Mutating a nanobody against a DUF1858 domain protein

The nanobody in this study covers a mostly helical surface of a DUF1858 domain-containing protein from the Parcubacteria group, where aromatic and aliphatic side chains lie among acidic ones. Every structure and verdict here comes from computation, and no affinity has been measured.

Target sequence: MTIKKSKLKNKITKDMLLGNIAQQYPEVGEFLKEAYGLQCIGCFANVIDSFEAGMRVHGYKDKDITMALKLVNALL

Starting nanobody: QVQLQESGGGLVQPGGSLRLSCAASGSTSNIKAIGWYRQVPGKERELVATILKSGRAFFADSARGRFTISRGNAKNTVYLQMNNLKPEDTAVYYCWSLRVGGGSYDTWGQGTQVTVSS

Predicted structure:
Amino acid sequence: MTIKKSKLKNKITKDMLLGNIAQQYPEVGEFLKEAYGLQCIGCFANVIDSFEAGMRVHGYKDKDITMALKLVNALL
Amino acid sequence: QVQLQESGGGLVQPGGSLRLSCAASGSTSNIKAIGWYRQVPGKERELVATILKSGRAFFADSARGRFTISRGNAKNTVYLQMNNLKPEDTAVYYCWSLRVGGGSYDTWGQGTQVTVSS
């Protein structure tokens, strides 16, 4: 029986607003900007876009979004 | 296709240092990040550190303050300098790369063992 331990926290979810993520976790915002080209995170121009919506606007699909969420939560 | 070659693992005493190297070859133009994961037997791989094309580095909590990551002059070589090593750092360390563009893909190296023990 394999159970994922609760000490691994997913503090960033796909429904969170990109602007709020960048404010609360500045280095996550910089990672997303540079690795995924989400350039408006640093300027808050897309503050109303959720993580998922912002990724999809930049042409990313489900696999990309899942990987990006995993990576940014690993950085916390 | 990208191939990653790790080196530099080994046995070291607590408080010691090691430098891991990762050389990327093949179709490297779309690599956005190169970094390191580690795996303790029976556990999932966890991110240690990653470095972007710009040289900007990002670290997991367990590595912050003790490890540094840098790019070498050989463009596609990345180094993980591990200082003040603890027994908890014992793991297989995997080089990892992220490609973004036409779908995200990741590539893994073969792994190099790091053992910290007295």

Residues are numbered sequentially along each chain, without an antibody numbering scheme. The nanobody's CDR2 meets target E27, E30, F31, E34 and L75, its CDR3 meets target Y36, Y60, D64, M67 and L71, and its framework reaches target E27, A74 and L75. All mutations are in the nanobody. Each design is built from, and compared with, the current lead, initially the starting sequence.

1. The first design is A57G+V100I. A57 in CDR2 has no lasting contact, while V100 in CDR3 rests against target Y36 and Y60. The variant's predicted binding outperforms the start, and it becomes the current lead. I100 also reaches target A35, as does nanobody L52, while G57 stays clear of the target. Fuller hydrophobic packing or a more flexible CDR2 could be responsible.

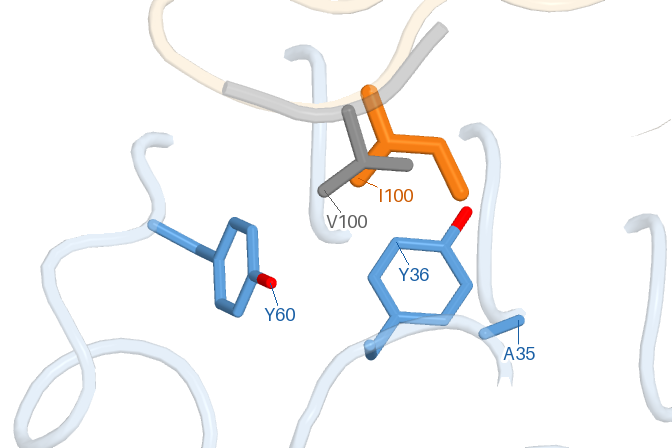
V100I beside target A35, Y36 and Y60, with the old side chain gray, the new one orange and target residues blue. Dashes in these pictures mark polar contacts in a single prediction; the discussion ignores those that don't recur across predictions.

2. F58P+F59L alters CDR2, where F58 spans target E27, E30, F31 and L75, and F59 grazes L75. The pair appears to leave predicted affinity lower. The pose shifts: P58 meets target F31, L71, A74 and L75, L59 brushes A74, and nanobody R56 loses its salt bridges to target E30 and E34. Proline may both cover the surface less well and constrain the backbone, although it is not tested alone.

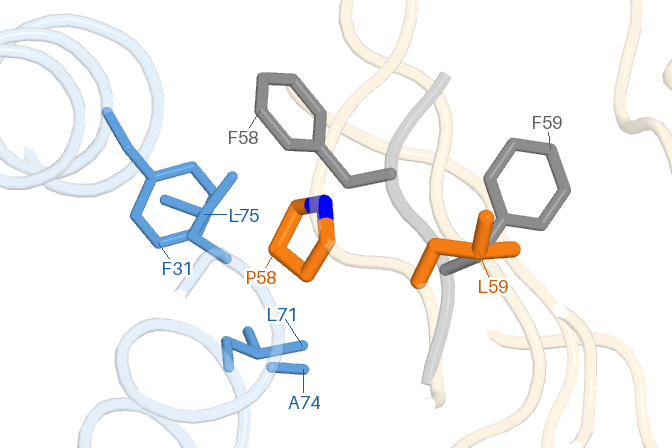
F58P+F59L with target F31, L71, A74 and L75, the old binder overlaid on the new pose.

3. S104A removes a CDR3 hydroxyl from a residue that hydrogen-bonds to target D64 through both side chain and backbone. The predicted result, in short, is likely no change, and the lead stays. A104 keeps the backbone bond and nestles against D64, suggesting that the hydroxyl is dispensable.

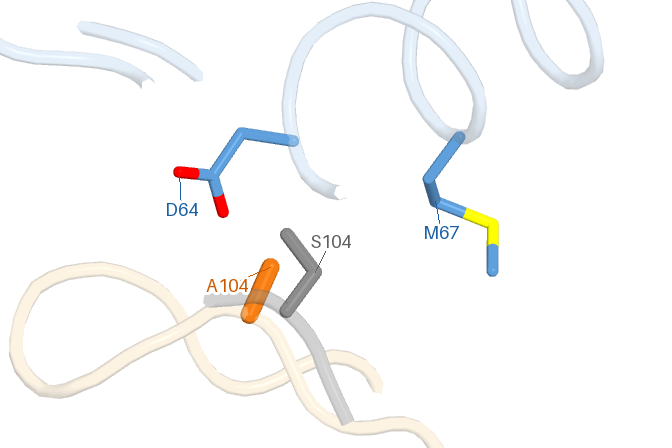
S104A with target D64 and M67.

4. L52K+F59Y changes two CDR2 residues: L52, which lies against target F31, E34 and A35, and F59, at the edge of target L75. With these mutations, the binder is predicted to grip far worse. No reliable pose emerges, so new contacts cannot be read. Placing a charge against the phenylalanine ring is a plausible cost, even with a glutamate nearby.

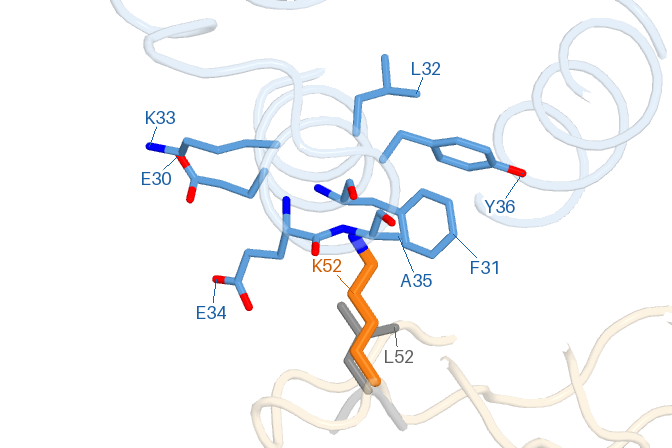
L52K beside target residues E30 through Y36, the variant overlaid on the earlier pose.

5. G101L+S104L enlarges two CDR3 residues. G101 skims target Y60, and S104 bonds to target D64. Next to the current lead, the variant is predicted to bind far worse, and its placement is uncertain. One or both leucines may crowd the interface or distort the loop.

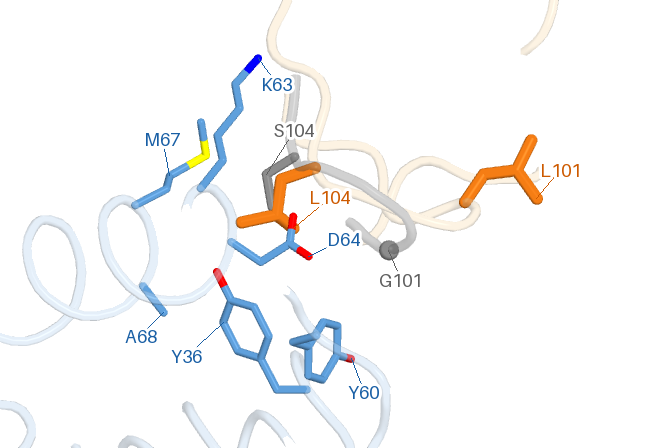
G101L+S104L with target Y36, Y60, K63, D64, M67 and A68.

6. L98M+I100L exchanges hydrophobic residues in CDR3. L98 lightly touches target Y36, M67 and L71, while I100 sits against target A35, Y36 and Y60. Modelled binding underperforms the current lead. M98 settles against A35 and Y36, but L100 holds no lasting contact. Side-chain branching may matter at position 100, though methionine could also be displacing its neighbor.

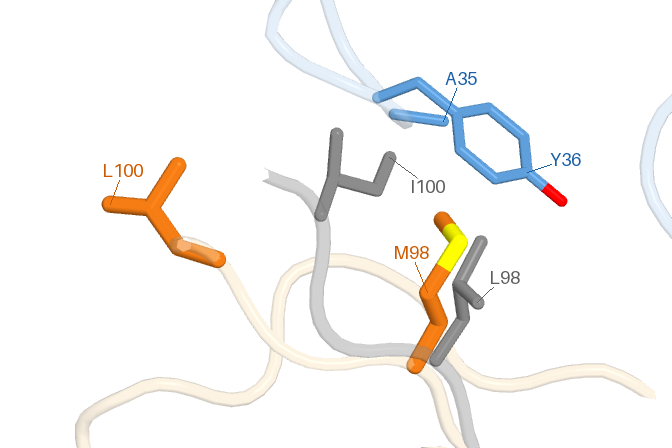
L98M+I100L with target A35 and Y36, the old binder overlaid on the new pose.

7. F59Y now comes alone, adding a hydroxyl to the CDR2 ring that grazes target L75. It would seem to leave predicted affinity where it was, and is not kept. Y59 makes the same glancing contact. This points to L52K as the cause of the large loss in design 4.

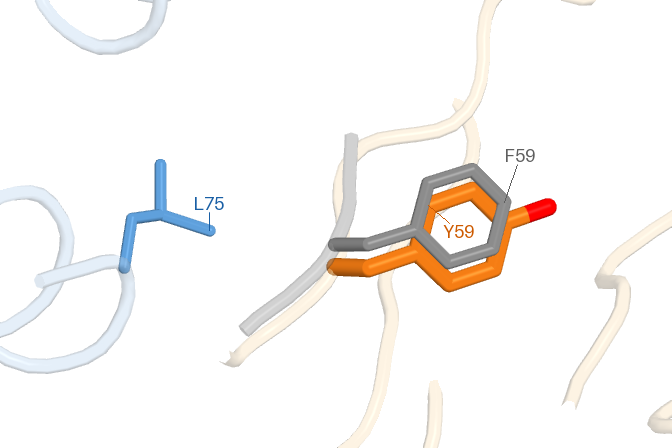
F59Y beside target L75.

8. S54T adds a methyl group to the CDR2 serine that hydrogen-bonds to target E34. The prediction is likely no change in binding, so serine stays. T54 preserves the bond, presumably because either hydroxyl can serve the carboxylate.

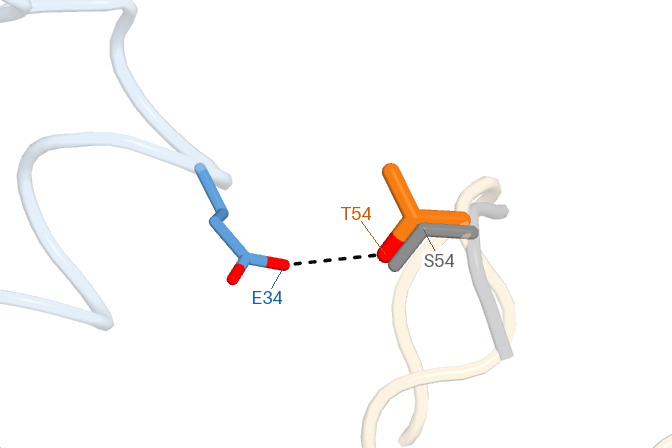
S54T beside target E34.

9. I100V+G101T restores the original CDR3 valine and enlarges its neighbor. I100 touches target A35, Y36 and Y60, and G101 skims Y60. This binder is expected to grip about the same, leaving the lead unchanged. V100 retains only Y60 and T101 has no stable contact, but nanobody L98 and D106 close in on target Y36 and M67, respectively. These gains may compensate, and the result cautions against crediting isoleucine alone for design 1.

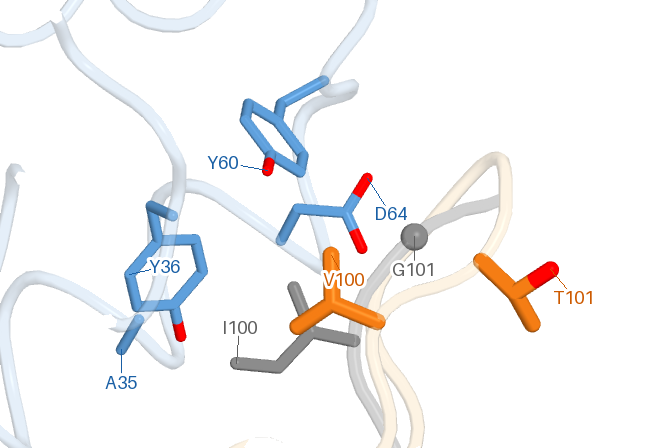
I100V+G101T with target A35, Y36, Y60 and D64.

10. T50S+I100D trims CDR2 residue T50, which brushes target F31, and puts an acid in place of I100, which lies against target A35, Y36 and Y60. Compared with the current lead, predicted binding is far worse, with no dependable pose. Burying a carboxylate on this largely nonpolar patch is the likelier penalty, but T50S may contribute.

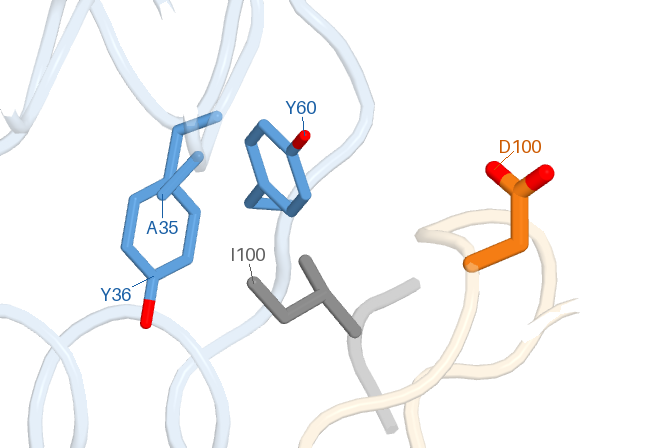
I100D with target A35, Y36 and Y60.

11. F58L+G103K replaces the CDR2 ring covering target E27, E30, F31 and L75, and the CDR3 glycine that grazes target D64. The variant's computed binding falls short of the current lead's. L58 keeps only F31 and L75, K103 finds no steady partner, and nanobody S104 loses its backbone bond to D64. As in design 2, losing the broad ring may hurt, though the CDR3 change offers another explanation.

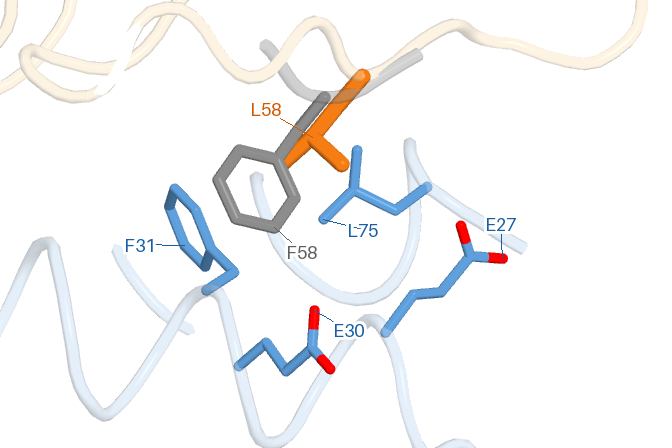
F58L with target E27, E30, F31 and L75.

12. L52M+S104D changes the CDR2 leucine against target F31, E34 and A35, and the CDR3 serine bonded to target D64. Predicted affinity seems to stay where it was, and neither mutation is kept. M52 preserves the leucine's contacts, consistent with a need for nonpolar character there. D104 disengages, perhaps repelled by D64, while nanobody Y105 gains contact with target K63. The bonds to D64 therefore appear replaceable.

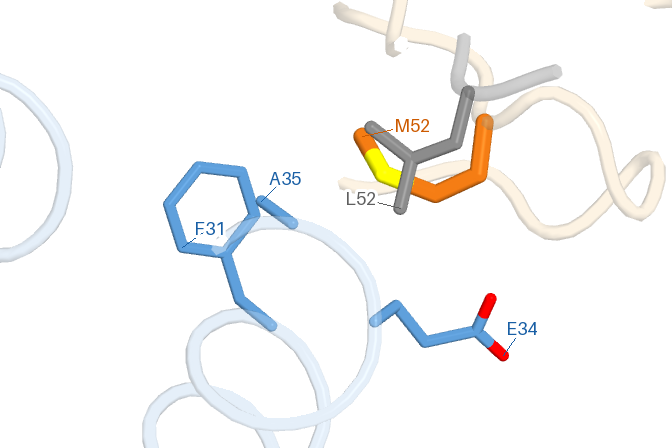
L52M with target F31, E34 and A35.

13. R99W places a large aromatic residue in CDR3, where the arginine has no persistent target contact. The prediction is likely better binding, and this becomes the current lead. W99 also stays off the target. Elsewhere, nanobody K32 gains target A35, L98 gains target Y36, and S54 adds a backbone bond to target E34, while other contacts fade, including the salt bridge from nanobody R56 to E34. An indirect effect on loop shape is possible, but the contacts do not establish a cause.

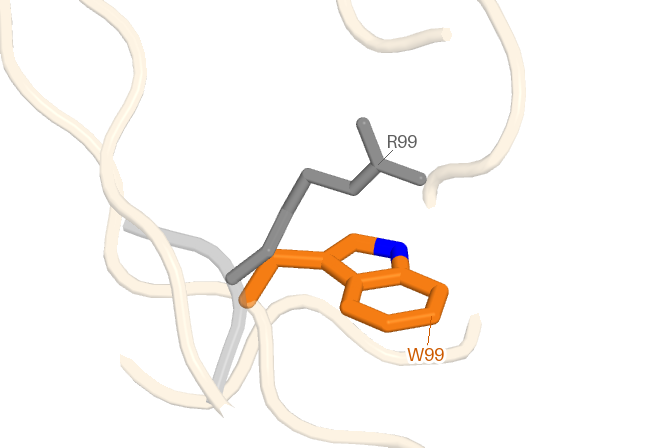
R99W, with no target residue close enough to be drawn.

14. T50Y+D106Y introduces two tyrosines. T50 in CDR2 brushes target F31 and L75, and D106 in CDR3 leans on target M67. With this pair, the modelled grip is far worse. Y50 presses against F31 and L75, and Y106 keeps M67 while hydrogen-bonding to target Y36. However, nanobody L98 loses target L71, and S104 loses its backbone bond to target D64. The added bulk may pry CDR3 out of place.

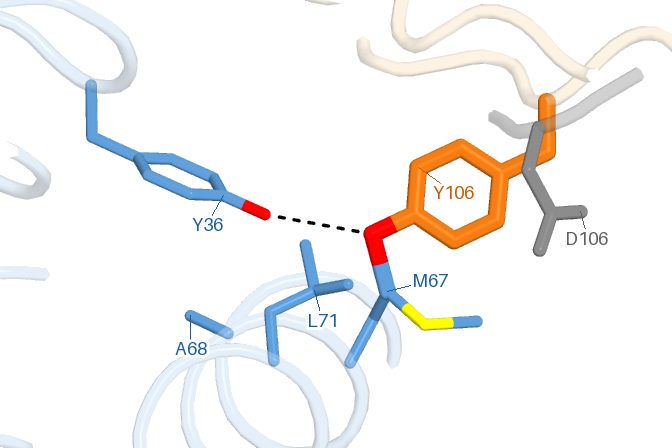
D106Y with target Y36, M67, A68 and L71.

15. G103D+S104G alters the CDR3 residues facing target D64, which G103 grazes and S104 hydrogen-bonds. Next to the current lead, the variant is predicted to bind worse. Neither new residue holds a contact, and nanobody K32 loses target A35. Since design 12 tolerates losing the D64 bonds, charge repulsion at position 103 or altered loop flexibility may be involved.

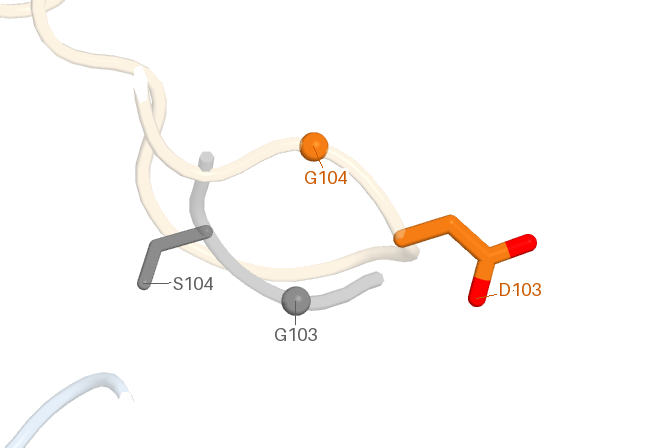
G103D+S104G, the old binder overlaid on the new pose, with no target residue close enough to be drawn.

16. R56L+S104A replaces the CDR2 arginine that forms a salt bridge with target E30, and the CDR3 serine bonded to target D64. Predicted binding outperforms the current lead, and both mutations are kept. L56 only skims E30, while A104 retains the backbone bond and rests against D64. S104A was neutral on an earlier lead, so R56L is the likelier contributor, although the contacts do not explain why.

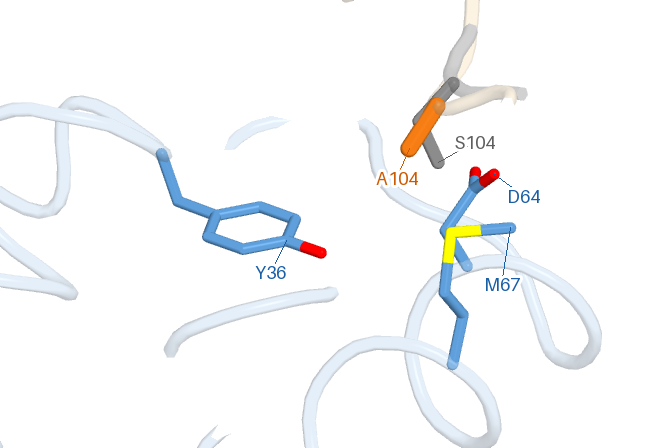
S104A with target Y36, D64 and M67.

The best design overall carries R56L+A57G+R99W+I100 in place of V100, together with S104A. Its predicted binding is far better than the start's, with moderate confidence in the modelled interface.

Final nanobody: QVQLQESGGGLVQPGGSLRLSCAASGSTSNIKAIGWYRQVPGKERELVATILKSGLGFFADSARGRFTISRGNAKNTVYLQMNNLKPEDTAVYYCWSLWIGGGAYDTWGQGTQVTVSS

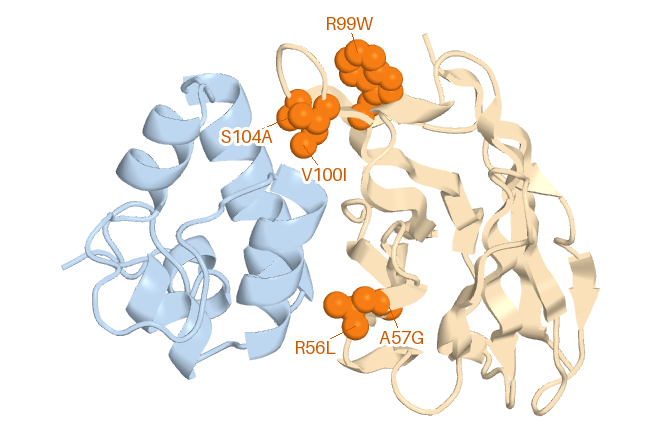
The final complex, with the target pale blue, the binder pale orange and side chains that differ from the start as orange spheres.

For this target, the predictions favor nonpolar coverage supported by hydrogen bonds to its acidic residues. In CDR2, that means leucine or methionine at position 52 against target F31, phenylalanine at 58 across target F31 and L75, and serine or threonine at 54 for target E34. In CDR3, it means isoleucine or valine at 100 near target Y36 and Y60, with W96 and L98 covering target L71. Alanine or serine at 104 keeps a backbone bond to target D64. Tryptophan at 99 is favored without direct contact, and the salt bridge from position 56 appears unnecessary.

The predictions argue against lysine at nanobody position 52 and, less certainly because the mutations come in pairs, against aspartate or leucine at 100, loss of the ring at 58, charge at 103, and added bulk at 50 with 106 or at 101 with 104.